# Side-chain swaps in a nanobody against a Streptomyces tRNA adenosine deaminase

The target is a tRNA adenosine deaminase from Streptomyces, possibly a single domain of the protein.

Target sequence: MYFAALLALTPDGWAASETELDDVETLADLADLAREASVDEESVLIFIEQEDSWFAVVRVDGEEDPRIYVSDAAAAARSSYGEILLTDELLGRDPDDLDVLVDLDGTEDGEEDGAAPDDDPVPVGPIGEAGLLADHGLPEKELLALSRSSALTGEAMAAVAEALGCADVLEAVR

The binder is a 113-residue nanobody, or VHH, whose framework carries the recognition loops CDR1, CDR2 and CDR3.

Starting sequence: QVQLQESGGGLVQAGGSLRLSCAASGNLVKNHPIGWYRQAPGKEREFVAAISRGGSTKYADSVKGRFTISRDNAKNTVYLQMNSLKPEDTAVYYCASVWLGYWGQGTQVTVSS

Here is the predicted structure of the unmutated complex.
């Protein structure tokens, strides 16, 4: 089950709303959604959390490109939002370089036991900018620590909100 | 559960045409490159064609000029139009989102001489 919330920075602190991502099909759509919610081009955060699996934070600052953190790229890749968030750029691949696909047949000579070519297009574990909330009081180390624990309890969004000083506002929209 | 489902395979005479479809769940086609690969009996899987998120295409030399890859983002579907088929094109054809590690189950194409 997914939960998504949008946090827009205002002069009075973070303003939270539950957001519907059903019509979001690309990262650009997500960024547009965030920019439409912004106040005076201040930061907007979008949290996405799949209970017992993974979470992501997307940060949009005005017209700058979105900054993304995903707690577990391999887990996210199995979902429709992971398809949106795990851009070629985030995965460290040139989106225009199709030549590399000629060599990626998924059946290199090392395949021995089941034709399960799971390794390597998407790594296990966090990906993206773990420091994207450091200026708001959540250091990179703490965000990474939440990524290791989030699969067990689904508490990552609450912990992030607590660090940002907006736990009450976020809880009210849940 | 991401799914890729190929369809449109079958038996065709040499010189004939087939159109394969790859229906993807979610938004894979709009957000990621999709490739077609094939595997003939006793051979390694080989690249056939790919289409990028932005619409650029690449083809294996053996199919260039005969095959055309295209997509429909609204339907999250990629197509492979195969013309002037040869017996050497006989294989199981797979579509894949290789960056995410997803492969379809494959569809059999058999070209009789």
């Amino acid at each position: 089950m997914y939960f998504a919330a949008l946090l827009a920075l205002t002069p009075d602190g973070w303003a939270a709303s539950e957001t519907e991502l059903d019509d979001v099909e690309t990262l650009a759509d997500l960024a547009d959604l965030a920019r439409e919610a912004s106040v005076d081009e201040e930061s907007v955060l979008i949290f996405i959390e799949q209970e017992d699996s993974w979470f992501a934070v997307v940060r949009v600052d005005g017209e700058e490109d979105p900054r993304i953190y995903v707690s577990d790229a391999a887990a996210a890749a199995r979902s429709s939002y992971g398809e949106i968030l795990l851009t070629d750029e985030l995965l460290g691949r040139d989106p225009d370089d199709l030549d590399v696909l000629v060599d990626l047949d998924g059946t290199e000579d090392g395949e021995e036991d089941g034709a399960a070519p799971d390794d390597d297009p998407v790594p296990v574990g966090p990906i993206g900018e773990a420091g994207l909330l450091a200026d708001h009081g959540l250091p990179e180390k703490e965000l990474l620590a939440l990524s290791r624990s989030s699969a067990l309890t689904g508490e990552a969004m609450a912990a992030v909100a607590e660090a940002l000083g907006c736990a009450d506002v976020l809880e009210a929209v849940r | 559960q991401v799914q890729l489902q190929e369809s449109g395979g079958g038996l065709v005479q040499a010189g004939g045409s087939l159109r394969l479809s790859c229906a993807a769940s979610g938004n894979l086609v709009k957000n990621h490159p999709i490739g077609w690969y094939r595997q003939a009996p006793g051979k390694e899987r080989e690249f056939v064609a790919a289409i990028s998120r932005g619409g650029s295409t690449k083809y294996a030399d053996s199919v260039k000029g005969r095959f055309t890859i295209s997509r429909d983002n609204a339907k999250n579907t990629v197509y492979l139009q195969m013309n002037s088929l040869k017996p050497e094109d006989t294989a199981v054809y797979y579509c894949a989102s290789v960056w995410l590690g997803y492969w379809g189950q494959g569809t059999q194409v058999t070209v009789s001489s």

The site combines helices and loops, mostly between target Ala77 and Thr107. It is strongly acidic, with Glu83, Asp88, Glu89, Asp96 and Asp99, but it also offers a hydrophobic patch formed by Leu98, Val100, Leu101, Val102 and Leu104. Residues are numbered sequentially along each chain, without an antibody numbering scheme. Every structure and every verdict on binding here is computed rather than measured.

## Candidate 1: p.Val29Ile + p.Trp99Phe

Making p.Val29Ile + p.Trp99Phe in the binder is expected to raise affinity for the target. In CDR3, Trp99 lies against target Arg93, Val100 and Leu101. The smaller phenylalanine keeps these neighbors and adds Asp88 and Leu104, although the backbone hydrogen bond to Arg93 disappears. Binder His32 also gains a hydrogen bond to target Asp88.

Position 29 in CDR1 makes no steady contact before or after. A better-seated ring at 99 is therefore the likelier explanation, though neither swap is tested alone. Both enter the running best.

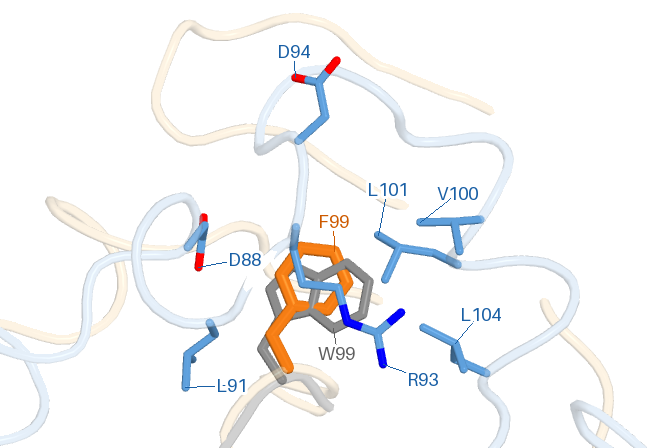
The p.Trp99Phe swap, with the old side chain in gray, the new one in orange and target residues including Asp88, Arg93, Leu101 and Leu104 in blue. In every panel, a dashed line is a polar contact in that particular model; only those that persist from model to model count as bonds in the text.

## Candidate 2: p.Ser52Phe

The p.Ser52Phe variant is predicted to be a far weaker binder than the running best. Ser52 in CDR2 sits against target Leu98, a neighbor that might seem to welcome a hydrophobic ring. Yet the variant cannot be placed on the target with confidence. The position probably has too little room for phenylalanine, and serine stays.

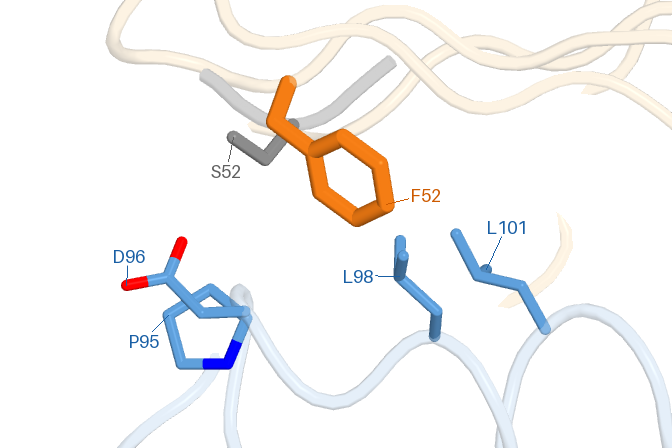
The p.Ser52Phe swap with target Pro95, Asp96, Leu98 and Leu101.

## Candidate 3: p.Arg53Ser + p.Phe99Leu

With p.Arg53Ser + p.Phe99Leu, the prediction is a poorer binder than the running best. Arg53 in CDR2 forms salt bridges with target Asp88 and Glu89, whereas the short, neutral serine holds no steady contact. Binder Leu99 still meets target Arg93 and Leu101 but gives up Asp88, Val100 and Leu104. Lost charge pairing and thinner packing could each contribute, and neither swap is kept.

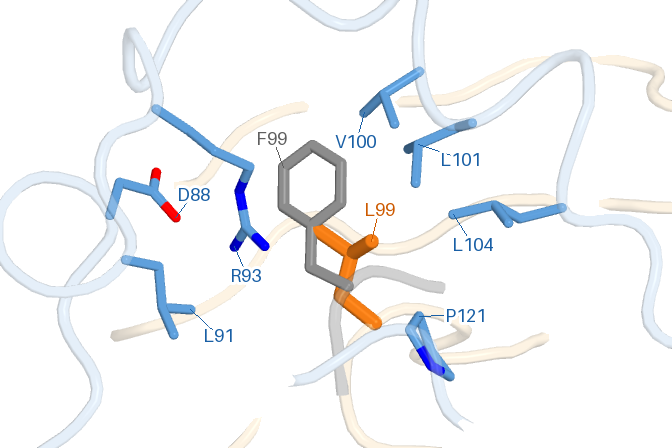
The p.Phe99Leu swap among target Asp88, Arg93, Val100, Leu101 and Leu104.

## Candidate 4: p.His32Tyr + p.Val98Asn

Calculations indicate that p.His32Tyr + p.Val98Asn strongly disfavors complex formation. His32 in CDR1 hydrogen-bonds to target Asp88 and the backbone of Glu83, while Val98 in CDR3 rests against target Leu101 and Leu104. No reliable pose emerges for the variant. Tyrosine may be too long to reproduce the histidine's bonds, and asparagine may leave an amide unsatisfied beside the leucines. The running best is unchanged.

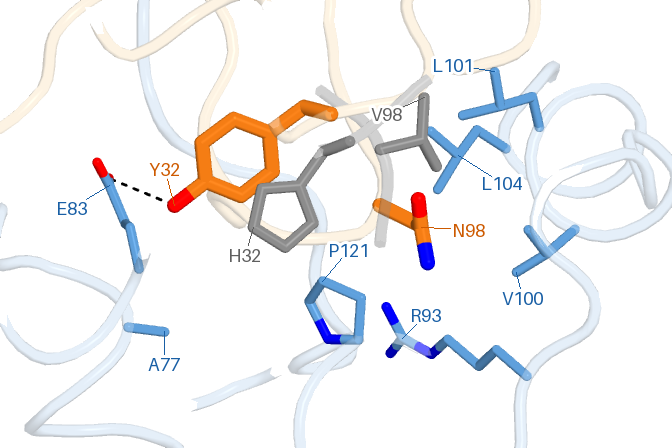
The p.His32Tyr + p.Val98Asn swaps with target Glu83, Arg93, Leu101 and Leu104.

## Candidate 5: p.Gly26Ile

Where p.Gly26Ile is made, predicted affinity climbs. Gly26 in CDR1 only grazes target Glu83, while isoleucine reaches target Glu25. Its neighbors adjust: binder Asn27 gives up its own contact with Glu25, and the backbones of binder Asn27 and Leu28 lose their hydrogen bonds to target Glu83. The added side-chain surface, or a changed loop shape, apparently outweighs those losses. Ile26 is carried forward.

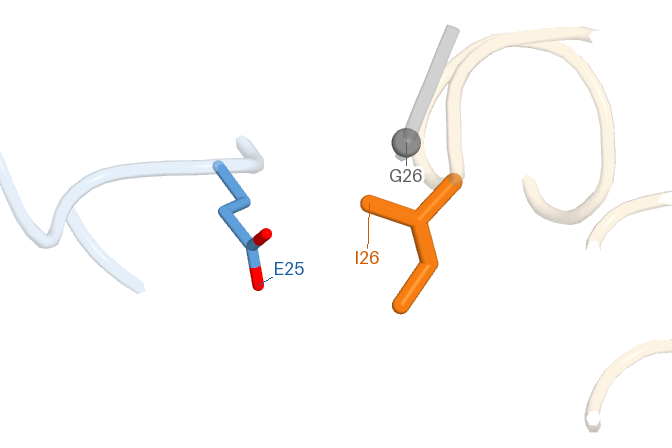
The p.Gly26Ile swap beside target Glu25, with the old binder superimposed on the new pose.

## Candidate 6: p.Asn27Phe + p.Leu100Arg

Introducing p.Asn27Phe + p.Leu100Arg is expected to lower affinity sharply. Asn27 in CDR1 hydrogen-bonds to the backbone of target Glu83 and touches Ile84, and Leu100 in CDR3 leans on target Leu86. The variant's placement is too uncertain to show new contacts. A phenyl ring cannot supply that hydrogen bond, and arginine brings charge to a contact between leucines, so either could be responsible. Both are dropped.

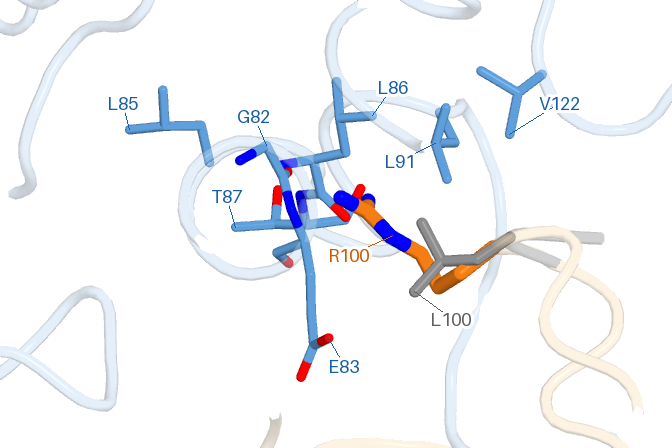
The p.Leu100Arg swap, overlaid on the earlier design's pose, near target Glu83, Leu85, Leu86 and Leu91.

## Candidate 7: p.Leu28Ile + p.Val98Thr

The p.Leu28Ile + p.Val98Thr variant is modelled as a stronger binder than the running best. In CDR1, Ile28 meets target Glu83 as leucine does. In CDR3, Thr98 keeps valine's branched shape but only brushes target Leu101, Leu104 and Pro121, where valine sits against the leucines. Binder Asn27 also loses some packing against target Glu83. These contacts do not explain the gain, and it cannot be assigned to either swap. Both join the running best.

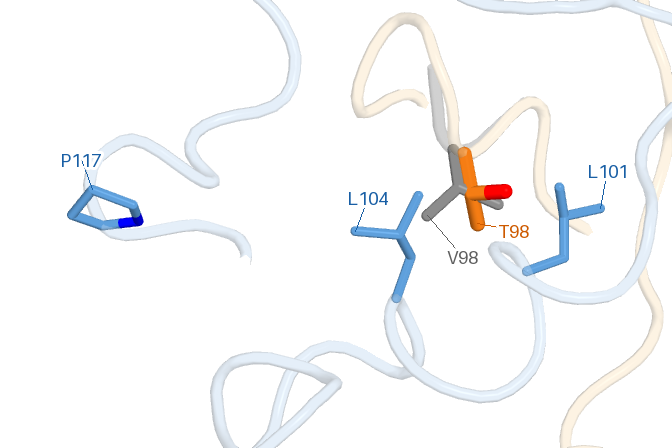
The p.Val98Thr swap with target Leu101, Leu104 and Pro117.

## Candidate 8: p.Gly54Ala

With p.Gly54Ala, the binder is predicted to be about on par with the running best. This CDR2 residue hydrogen-bonds to target Asp96 through its backbone, which alanine does too. The methyl group seems to be tolerated without adding a contact, while elsewhere binder Asn27 loses touch with target Ile84. The running best keeps glycine.

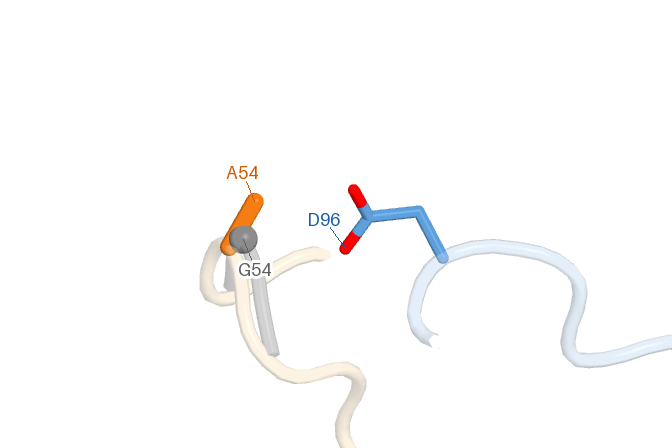
The p.Gly54Ala swap next to target Asp96.

## Candidate 9: p.Pro33Glu + p.Tyr102Asn

By calculation, p.Pro33Glu + p.Tyr102Asn weighs heavily against complex formation. Pro33 in CDR1 nestles against target Pro95 and Leu101. Tyr102 in CDR3 lies along target Ala77 and Glu83 and hydrogen-bonds to the Ala77 backbone. With no trustworthy structure for the variant, the causes are conjectural: glutamate may be repelled by the acidic site, and asparagine may fall short of the tyrosine's partners. Neither is adopted.

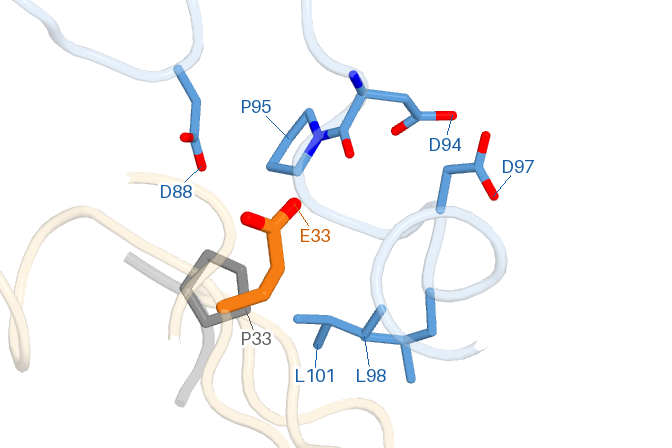
The p.Pro33Glu swap among target Asp88, Asp94, Pro95, Asp97 and Leu101.

## Candidate 10: p.Arg53Lys + p.Leu100Phe

Where p.Arg53Lys + p.Leu100Phe is made, computed affinity falls steeply. Binder Arg53 now forms a salt bridge with target Glu89 and rests on Pro95, with which it shares a main-chain hydrogen bond. Binder Leu100 still touches target Leu86.

The swaps preserve positive charge and hydrophobicity respectively, yet no convincing complex results. This suggests that shape matters at one or both positions, through the reach of arginine's guanidinium group or the fit of leucine. The running best stands.

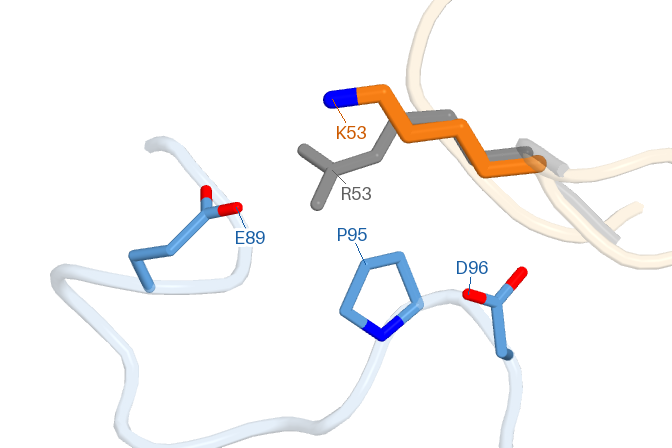
The p.Arg53Lys swap with target Glu89, Pro95 and Asp96.

## Candidate 11: p.Arg53Tyr + p.Phe99Lys

The pair p.Arg53Tyr + p.Phe99Lys is expected to reduce affinity greatly. Tyrosine cannot replace the salt bridge from binder Arg53 to target Glu89. Lysine at binder position 99 could in principle pair with target Asp88, but it removes the ring lying against Val100, Leu101 and Leu104 and brings a like charge toward Arg93. These remain inferences, since the variant's pose is unresolved. The pair is set aside.

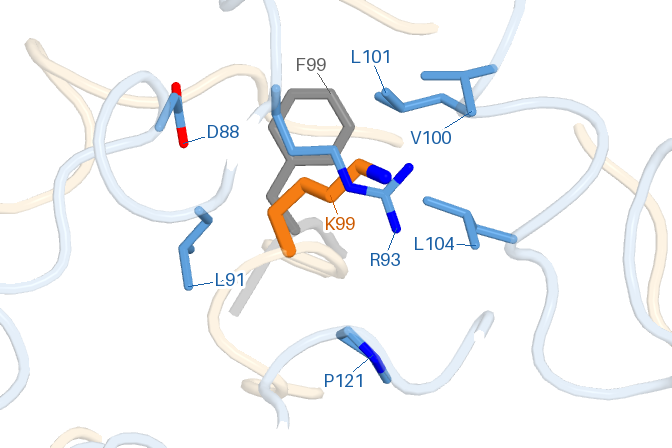
The p.Phe99Lys swap, overlaid on the earlier design's pose, with target Asp88, Arg93, Val100, Leu101 and Leu104.

## Candidate 12: p.Arg53Leu + p.Gly101Arg

The p.Arg53Leu + p.Gly101Arg variant is predicted to bind much more weakly than the running best. Leucine removes the charge that pairs binder position 53 with target Glu89. Gly101 in CDR3 just skims target Pro121, and an arginine there adds bulk and restricts the backbone. Net charge is unchanged, so where the charge sits may matter more than its total, although there is no dependable pose to confirm this. Neither swap is retained.

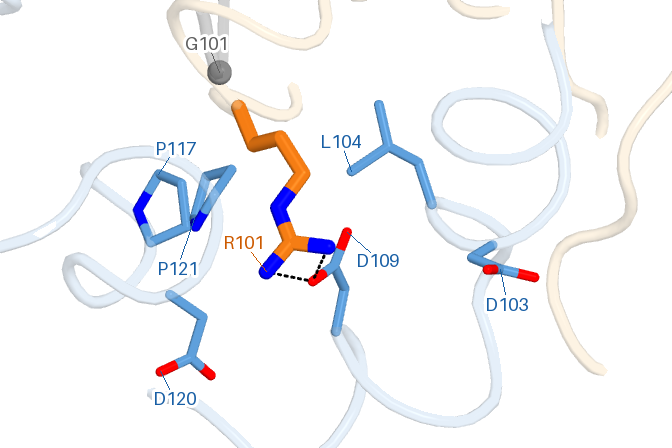
The p.Gly101Arg swap near target Asp103, Leu104, Asp120 and Pro121.

## Candidate 13: p.Ser52Phe + p.Tyr102Trp

With p.Ser52Phe + p.Tyr102Trp, the prediction is a far poorer binder than the running best. Binder Ser52 now hydrogen-bonds to target Asp96 as well as touching Leu98, and binder Tyr102 bonds to the backbone of target Ala77. The variant finds no well-defined position on the target. Phe52 alone has a similar effect in candidate 2 and could account for this result, so little can be concluded about Trp102. Both are discarded.

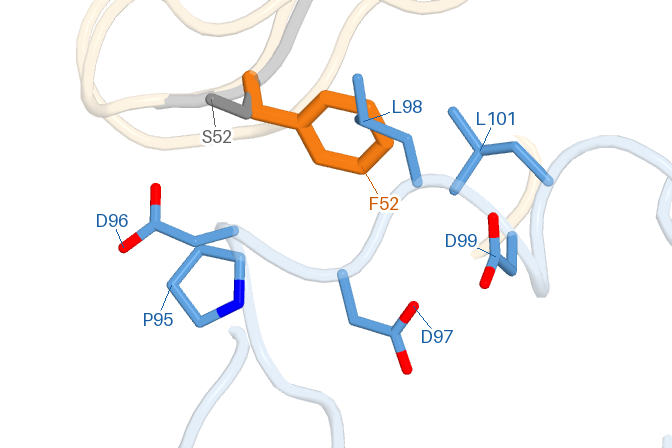
The p.Ser52Phe swap, overlaid on the earlier design's pose, beside target Pro95, Asp96, Asp97 and Leu98.

## Candidate 14: p.Pro33Lys + p.Gly54Tyr

Calculations indicate that p.Pro33Lys + p.Gly54Tyr makes complex formation much less favorable. Binder Lys33 keeps proline's contacts with target Pro95 and Leu101, and adds a salt bridge to Asp88 and hydrogen bonds to the backbones of Asp94 and Asp97. Binder Tyr54 trades glycine's backbone bond to target Asp96 for a hydrogen bond to Glu89 and contact with Pro95.

The pose shifts, however, and binder His32 loses its hold on target Thr87 and Asp88. Lysine may displace the histidine, and the new bonds may not repay the cost of burying a charge or losing proline's rigidity. The running best remains as it is.

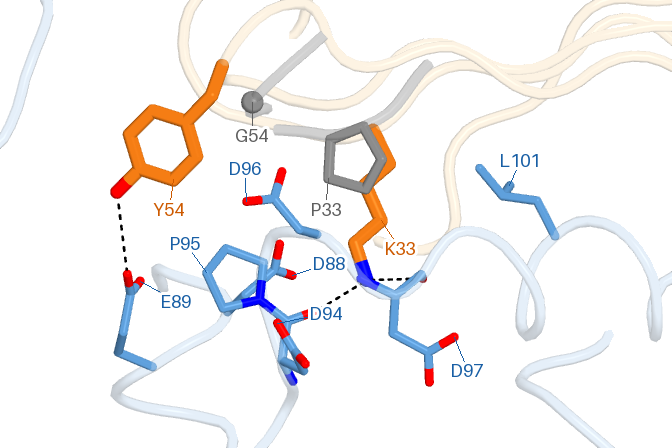
The p.Pro33Lys + p.Gly54Tyr swaps with target Asp88, Glu89, Asp94, Pro95, Asp96 and Asp97.

## Candidate 15: p.Leu100Arg + p.Gly101Arg

Where p.Leu100Arg + p.Gly101Arg is made, modelled affinity drops a long way. Binder Arg100 hydrogen-bonds to the backbone of target Ala77 but abandons leucine's contact with Leu86. Binder Arg101 replaces a glancing contact with target Pro121 by lying against Leu104 and forming a salt bridge with Asp119. Other contacts are reshuffled, and binder Arg45 loses its bond to the backbone of target Asp105. The new polar interactions plausibly fail to offset lost hydrophobic packing or strain in CDR3. Neither swap is kept.

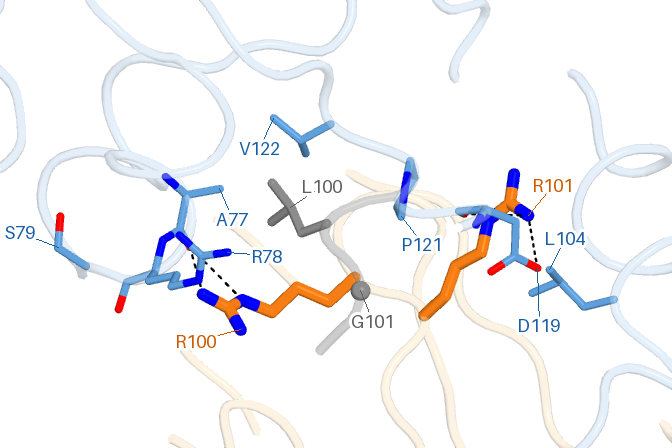
The p.Leu100Arg + p.Gly101Arg swaps with target Ala77, Leu104, Asp119 and Pro121.

## The resulting design: p.Gly26Ile + p.Leu28Ile + p.Val29Ile + p.Val98Thr + p.Trp99Phe

The best design overall is candidate 7, which includes the swaps of candidates 1 and 5. It is predicted to bind far better than the starting nanobody, and its interface is modelled with moderate confidence.

Final sequence: QVQLQESGGGLVQAGGSLRLSCAASINIIKNHPIGWYRQAPGKEREFVAAISRGGSTKYADSVKGRFTISRDNAKNTVYLQMNSLKPEDTAVYYCASTFLGYWGQGTQVTVSS

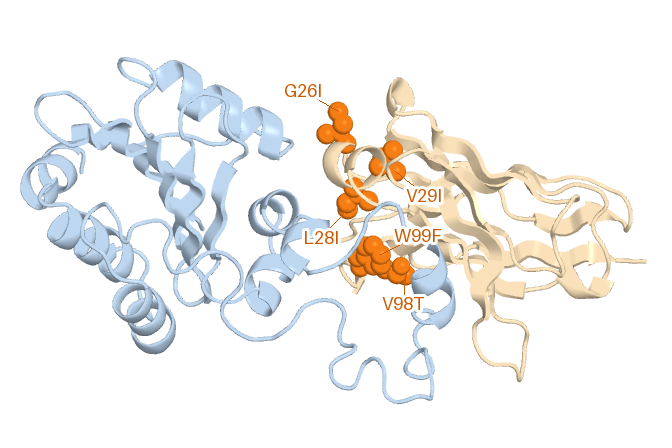
The whole final complex, with the target in pale blue, the binder in pale orange and the side chains that differ from the start as orange spheres.

## What this target wants from a binder

The predictions favor well-fitted hydrophobic side chains in CDR3: phenylalanine at binder position 99 against target Val100, Leu101 and Leu104, and leucine at binder position 100 against target Leu86. The binder's position 98 accommodates a small branched residue, and its position 26 does better with isoleucine than glycine. Framework Tyr37 and Phe47 and CDR2 Lys58 also cover the hydrophobic patch, though none is varied.

Toward the acidic residues, the favored design uses precisely placed partners: binder His32 for target Asp88, binder Arg53 for target Glu89 and the small binder Ser52 for target Asp96. It also retains its own Asn27, Pro33, Gly101 and Tyr102. Most of these preferences rest on paired swaps and are correspondingly tentative.

The predictions argue against a bulky ring at binder position 52, against replacing Arg53, and against charged residues at binder positions 33 and 99 to 101. Acidic as this site is, added positive charge is not enough to improve predicted binding, even when it forms a new salt bridge. The better-ranked designs refine the packing while keeping the main polar partners in place.